The binder covers a largely helical surface of a GntR family transcriptional regulator from the Terrabacteria group, where nonpolar side chains lie among polar and charged ones, and it also reaches neighbouring loops. All structures and binding outcomes described here come from computational prediction, not from measurement.

Target sequence: MDKKTEQKKVFLEIVQQLRQLIKMEKIQAGEKLPSERVLSERLGVGRSSVREALRSLELLGLIETRHGGGTFLASTHKHQLVEILSMFILEDEKSKKDVEFTRQIHEKEAIRVISCTEILRTLPVWDSFFVKLELEGMINCRDILRELLITTGNRLSLKIWFQLAAYDGDRLNRNSTEDEKIIIQTMLKSMQLGYEKEALKAYEQWMSTVQST

Starting minibinder, 67 residues: MITLEEFIEKVKKKMEKQKNKNEDYYEFLKHFLKSLKYNLLRSNDIDETLKKYIEYYEYFEDEKDIL

The predicted pose of the binder on its target:
Amino acid sequence: MDKKTEQKKVFLEIVQQLRQLIKMEKIQAGEKLPSERVLSERLGVGRSSVREALRSLELLGLIETRHGGGTFLASTHKHQLVEILSMFILEDEKSKKDVEFTRQIHEKEAIRVISCTEILRTLPVWDSFFVKLELEGMINCRDILRELLITTGNRLSLKIWFQLAAYDGDRLNRNSTEDEKIIIQTMLKSMQLGYEKEALKAYEQWMSTVQST
Amino acid sequence: MITLEEFIEKVKKKMEKQKNKNEDYYEFLKHFLKSLKYNLLRSNDIDETLKKYIEYYEYFEDEKDIL
């Protein structure tokens, strides 16, 4: 067995054992993992092998190192892997369009579900966005889109949406423009009234404006 | 029905318990409180606004695995 094959087997074994340890000790998101020394002793592997496995898991966004030291089970949807992949692997124009299209599939379905579901379309959060736009003239575009995804209650859709949004540098994490204000207000009002087709038309107009900038 | 101040304090306590444990839920609750603030600035009926936000909070508490 060559050196590369042996290293891969040790990594996968460490990952599986760490997953079982997390489960048995009921370690929750945001909680601290045992030190590298403790993990080395408990798993019966060298500290350098544990360190390499933890670095790989950190890259995948499954654990994180915090200020002041220590390794923690991840507590956010951010993934360094998505950021790195966006720099090197998915740079061509087609891939960028496919990611954008897929993100919009999630957003459009959220608008459809909310528009068609009275308890969701009447939630007070939609009114608050309208109030913020009237008082301040602008609103963070990502805040609106995130709330659409949260409101549908589909946890997987929300997690996928965070990854797709991060792919292009989270470009909608910005304040709306004057041109976008009226479009956003039309979308929100149509959605609240249950006018699904009108809400989706305003959304598409909004995204057309985003793409031309 | 609890008072507006009692409800806000309840949400703030929940929010602080999520800090550094579930940052996505922490951010949701932070935005939830901001949303309430904006609606109160334009509310003609504070008790009706509070009732809607209590229902909204309970909806997400029942679906807490969303975040």

The binder engages through its second and third helices. Helix 2 runs from Glu23, beside target Ser75 and Thr76, to Tyr38 and Arg42, which rest on target Val131 and Leu135. Helix 3 gathers Lys52, Tyr53 and Tyr56 around target Pro124, while binder Phe28 and Phe60 meet target Ile150. Each variant is made from, and compared with, the baseline, meaning the best design so far.

## Variant 1: Tyr53Trp

The Tyr53Trp form of the binder is predicted to grip the target less tightly. The larger ring keeps target Pro124 and reaches Val125, and binder His31 gains contacts. However, binder Asn39 loses its hold on target Ser128, and binder Ser35 now bonds to that serine through backbone instead. Fitting the indole may disturb this polar network.

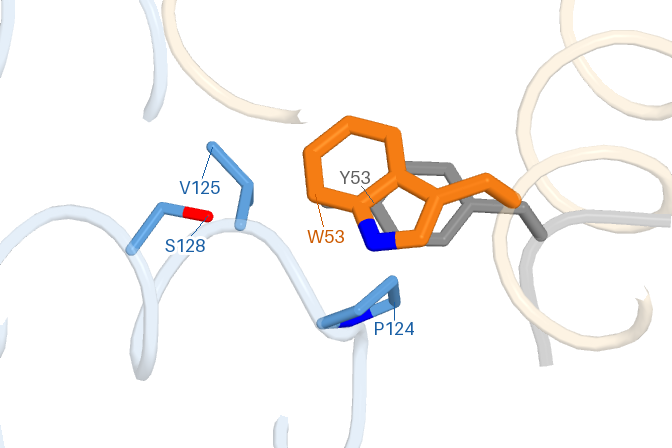
Tyr53Trp, with the old side chain in gray, the new one in orange and target Pro124, Val125 and Ser128 in blue. In every panel, a dashed line is a polar contact in that particular model; the text goes by what most predictions agree on, which may be fewer bonds.

## Variant 2: Tyr53Asp and Phe60Tyr

Grafting Tyr53Asp and Phe60Tyr onto the baseline greatly loosens its predicted grip. The original rings lie against target Pro124 and Ile150, respectively, and the variant cannot be placed reliably. A carboxylate and a hydroxyl may be costly at such nonpolar sites, but their effects cannot be separated.

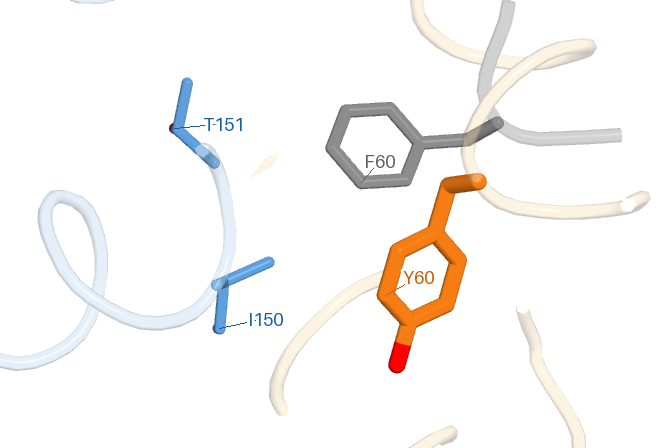
Phe60Tyr with target Ile150 and Thr151.

## Variant 3: Glu23Lys

The Glu23Lys variant is dropped, as it is predicted to bind far worse. Binder Glu23 lies against target Ser75 and Thr76 and shares a main-chain hydrogen bond with Ser75. With lysine, no dependable binding mode emerges. Charge reversal may matter, although the original contacts include no salt bridge to explain the loss.

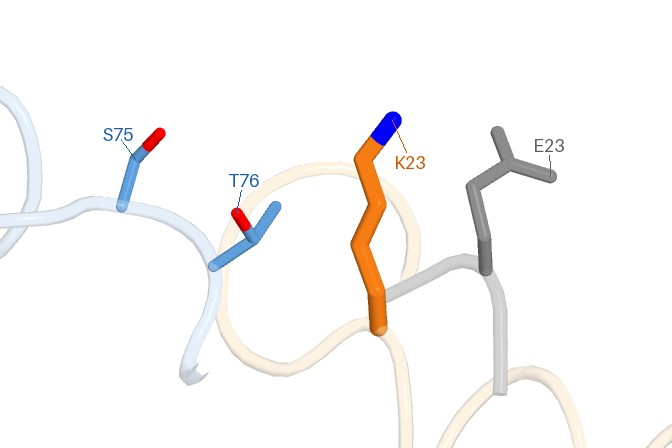
Glu23Lys beside target Ser75 and Thr76.

## Variant 4: Glu23Ser and Phe60Ile

In the prediction, Glu23Ser with Phe60Ile renders the binder much less sticky toward the target. Its position becomes uncertain, so the new contacts are unknown. Serine offers less surface to target Ser75 and Thr76, and isoleucine replaces a flat ring on target Ile150 with a branched chain. Either could be responsible.

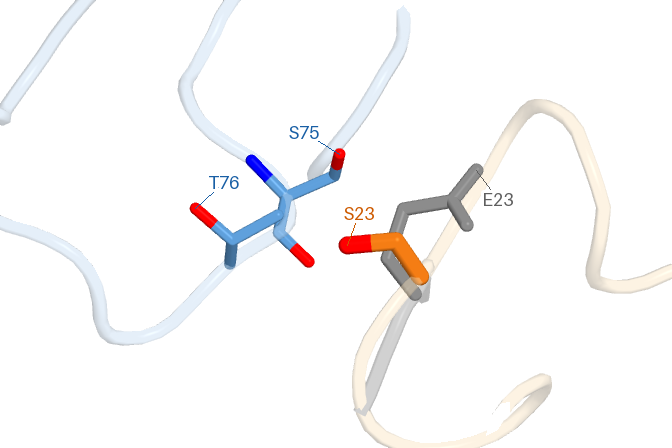
Glu23Ser laid onto the baseline's pose, with target Ser75 and Thr76.

## Variant 5: Asn39Val

The Asn39Val form is expected to grip the target about as tightly as the baseline. Asparagine hydrogen bonds to the backbone of target Pro124 and Ser128, whereas valine simply rests against Asp127 and Ser128. Binder Leu41 also settles onto target Leu135. Added packing plausibly offsets the lost bonds, and the swap is not carried forward.

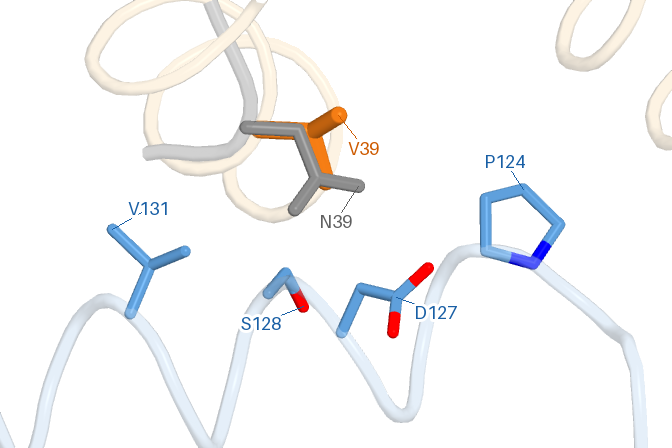
Asn39Val among target Pro124, Asp127, Ser128 and Val131.

## Variant 6: Asn20Thr and Asp24Gln

Adding Asn20Thr and Asp24Gln to the baseline sharply weakens its modelled grip and leaves no trustworthy pose. Binder Asn20, in a loop, only grazes target Gly30, Arg66 and Ser75, as binder Asp24 does target Ser75, Thr76 and His77. These faint contacts do not explain the result, though the swaps might disturb the start of helix 2.

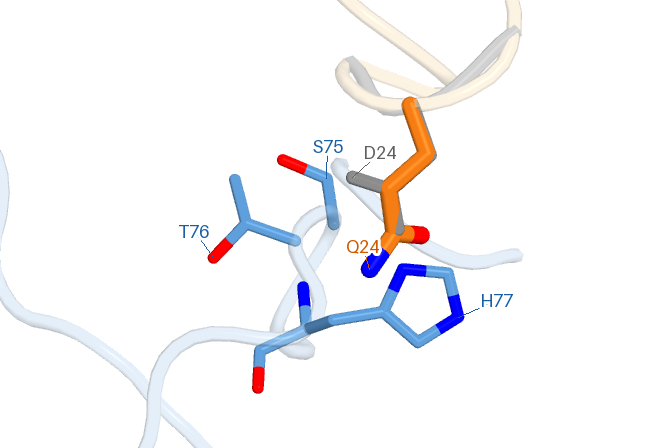
Asp24Gln overlaid on the baseline's pose, with target Ser75, Thr76 and His77.

## Variant 7: Ser35Leu and Lys52Val

The Ser35Leu and Lys52Val variant is discarded, with far worse computed binding and an unresolved placement. Leucine cannot supply the hydroxyl that binder Ser35 offers target Ser128. Valine is shorter than the lysine that leans on target Pro124, and less suited to a helix. Either swap, or both, may do the damage.

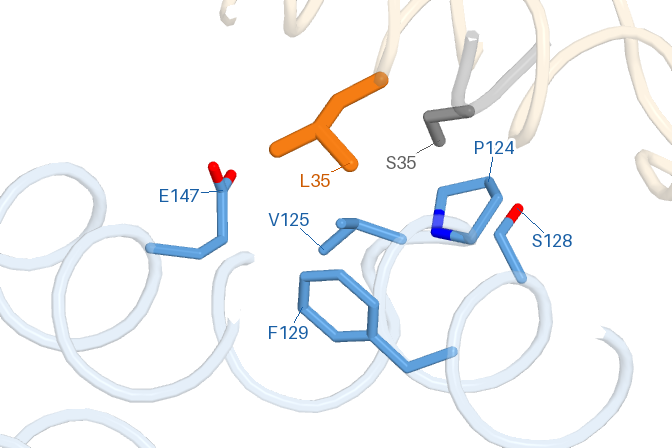
Ser35Leu with target Pro124, Val125, Ser128, Phe129 and Glu147.

## Variant 8: Leu41Val and Tyr53Met

Together, Leu41Val and Tyr53Met are predicted to make the binder much less sticky. In the baseline, Leu41 brushes target Leu135 and Tyr53 sits against target Pro124; the variant's contacts are too uncertain to read. Losing a ring beside proline and introducing a beta-branched residue into helix 2 are both possible causes.

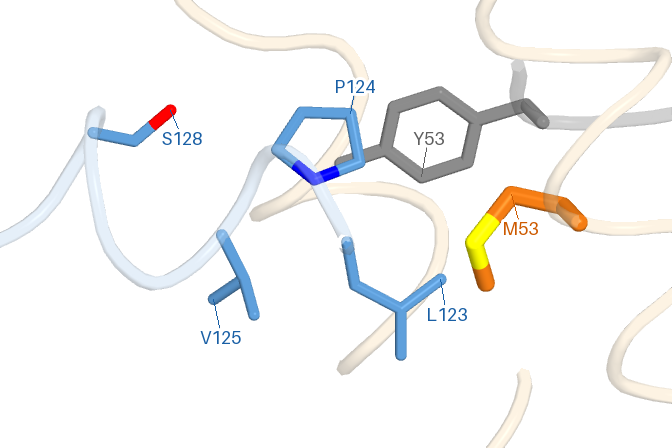
Tyr53Met near target Leu123, Pro124, Val125 and Ser128.

## Variant 9: Glu23Gln

The Glu23Gln form is predicted to hold the target far less tightly, without a reliable pose. Glutamine keeps the size of glutamate and could in principle make the same main-chain bond to target Ser75. Alongside the lysine result, this suggests that the negative charge matters in this baseline, for reasons the contacts do not reveal.

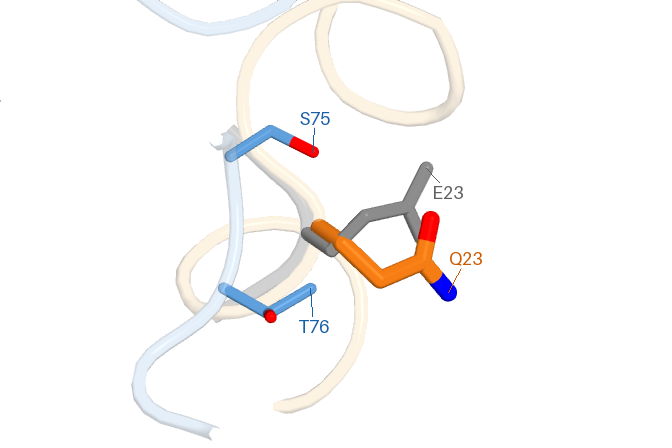
Glu23Gln placed on the baseline's pose, beside target Ser75 and Thr76.

## Variant 10: Leu41Arg

Grafting Leu41Arg onto the baseline severely loosens its computed grip. Leucine makes only a glancing contact with target Leu135, and the arginine variant finds no well-defined position. Losing so small a contact seems insufficient as a cause, so a long, charged side chain may itself be unwelcome beside this nonpolar spot.

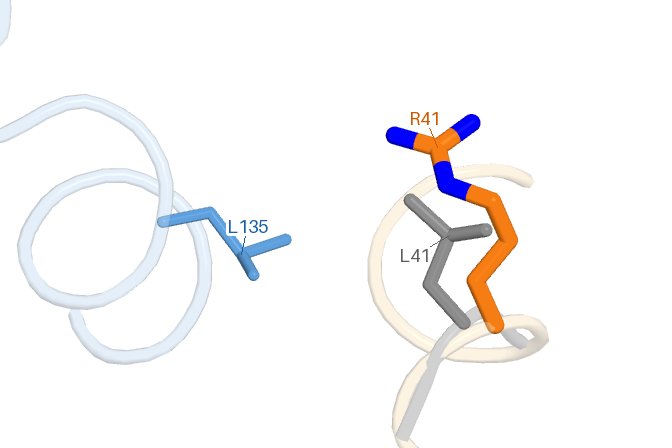
Leu41Arg superimposed on the baseline's pose, with target Leu135.

## Variant 11: Asp24Asn and Ser35Pro

The Asp24Asn and Ser35Pro variant is rejected, as its predicted binding is far worse and its pose doubtful. Proline removes the hydroxyl available to target Ser128 and may kink binder helix 2. Asparagine removes a negative charge near target Ser75, Thr76 and His77, so proline cannot be assigned all the blame.

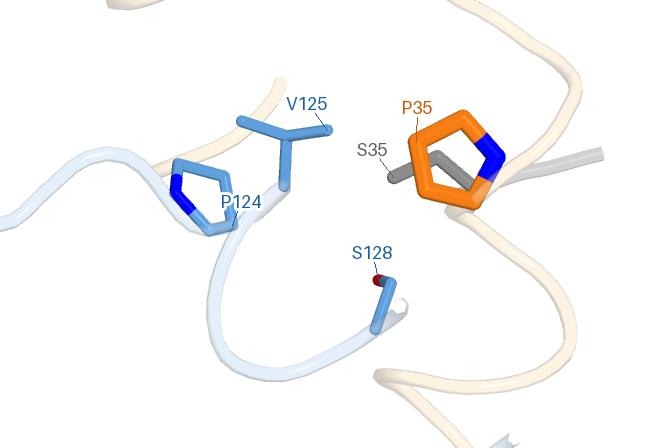
Ser35Pro with target Pro124, Val125 and Ser128.

## Variant 12: Tyr53Ser and Asp65Glu

As modelled, Tyr53Ser with Asp65Glu renders the binder less sticky toward the target. Serine gives up the tyrosine's contact with target Pro124 and finds no lasting substitute, while Glu65 preserves the backbone hydrogen bond to target Arg155. The missing ring is the likelier cause, though neither swap is tested alone.

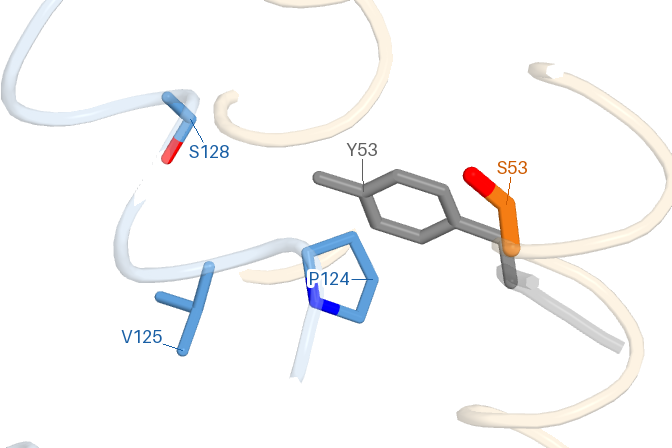
Tyr53Ser near target Pro124, Val125 and Ser128.

## Variant 13: Leu67Phe

The Leu67Phe form of the binder is predicted to grip the target more tightly. The terminal leucine only skims target Ile150 and Leu158, whereas phenylalanine settles against Ile150. Elsewhere, binder Leu41 closes onto target Leu135. The larger ring probably extends the nonpolar cluster formed by binder Phe28 and Phe60. This variant replaces the starting design as the baseline.

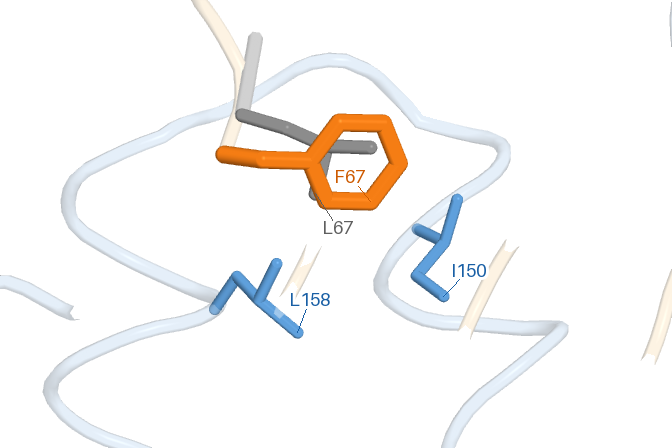
Leu67Phe with target Ile150 and Leu158.

## Variant 14: His31Phe and Glu63Arg

Grafting His31Phe and Glu63Arg onto the baseline improves its predicted grip. Histidine touches and hydrogen bonds to target Arg146; phenylalanine instead lies against target Phe129, Asp143 and Glu147. Binder Phe60 loses contact with target Leu123. The new aromatic packing is a plausible source of the gain, since binder position 63 makes no stable contact before or after, but its charge reversal could also contribute. Both swaps join Leu67Phe in the baseline.

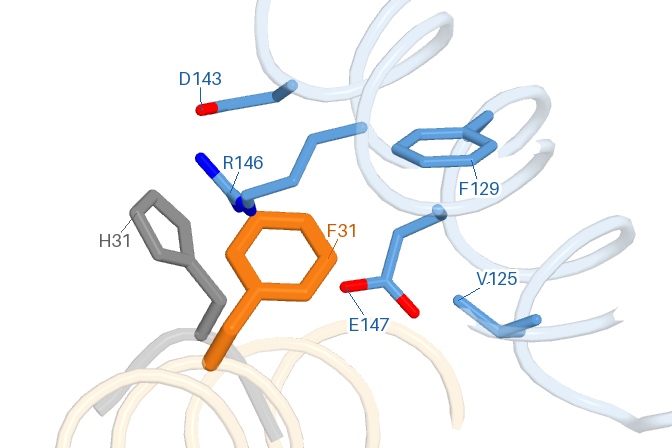
His31Phe among target Val125, Phe129, Asp143, Arg146 and Glu147.

## Variant 15: Glu23Leu and Tyr56Thr

The Glu23Leu and Tyr56Thr variant brings no clear gain or loss in predicted binding and is not adopted. Leu23 loses the main-chain bond and scarcely reaches target Ser75 and Thr76. Thr56 keeps target Pro124 but not Leu123 or Val125. Binder Phe60 trades target Thr151 for Leu123, and binder Lys52 leaves target Pro124. The contacts do not explain this tolerance; perhaps the improved baseline depends less on Glu23, or the swaps offset each other.

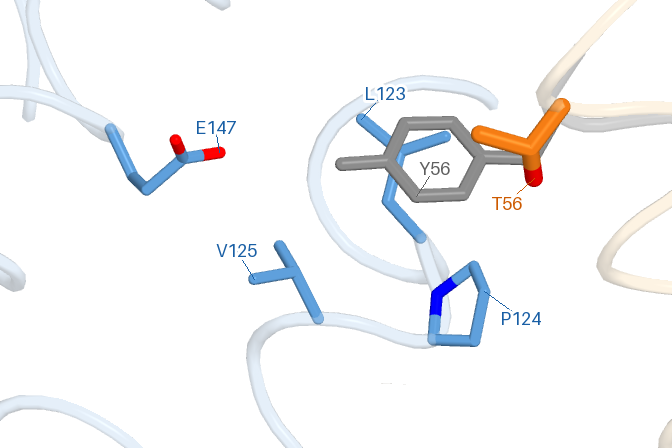
Tyr56Thr with target Leu123, Pro124, Val125 and Glu147.

## The final design and what the predictions favor

The best design is variant 14, which carries His31Phe, Glu63Arg and Leu67Phe and is predicted to bind far better than the start.

Final sequence: MITLEEFIEKVKKKMEKQKNKNEDYYEFLKFFLKSLKYNLLRSNDIDETLKKYIEYYEYFEDRKDIF

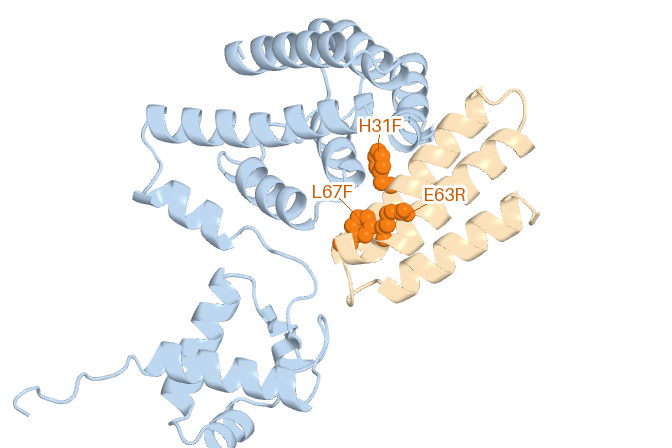
The final complex, with the target in pale blue, the binder in pale orange and the side chains changed by His31Phe, Glu63Arg and Leu67Phe as orange spheres.

Its interface is modelled with confidence, and the predictions favor aromatic side chains over the target's nonpolar patches. Binder Phe28, Phe60 and Phe67 share target Ile150, and binder Phe31 meets target Phe129. Binder Tyr53 and Tyr56 cover target Pro124, with binder Tyr59 on target Ile119 and Leu120. Every variant that replaces Tyr53 fares worse, although only tryptophan is tested alone.

Along helix 2, the favored design supplies hydrogen bonds and complementary charges. Binder Ser35 and Asn39 bond to target Ser128, though valine is tolerated at 39, and binder Tyr38 both covers target Val131 and bonds to target Lys132 and Glu136. Binder Asp24 and Arg42 form salt bridges with target Lys159 and Glu134, respectively, while binder Leu41 gives target Leu135 a nonpolar partner.

The predictions argue against tryptophan at binder position 53, arginine at 41, and lysine or glutamine at 23, at least in the starting design. Leucine and proline at 35 are also suspect, on evidence from paired swaps only. Overall, they favor keeping the small hydroxyl at 35 and the acidic start of helix 2 while building aromatic packing around target Ile150 and, less certainly, target Phe129.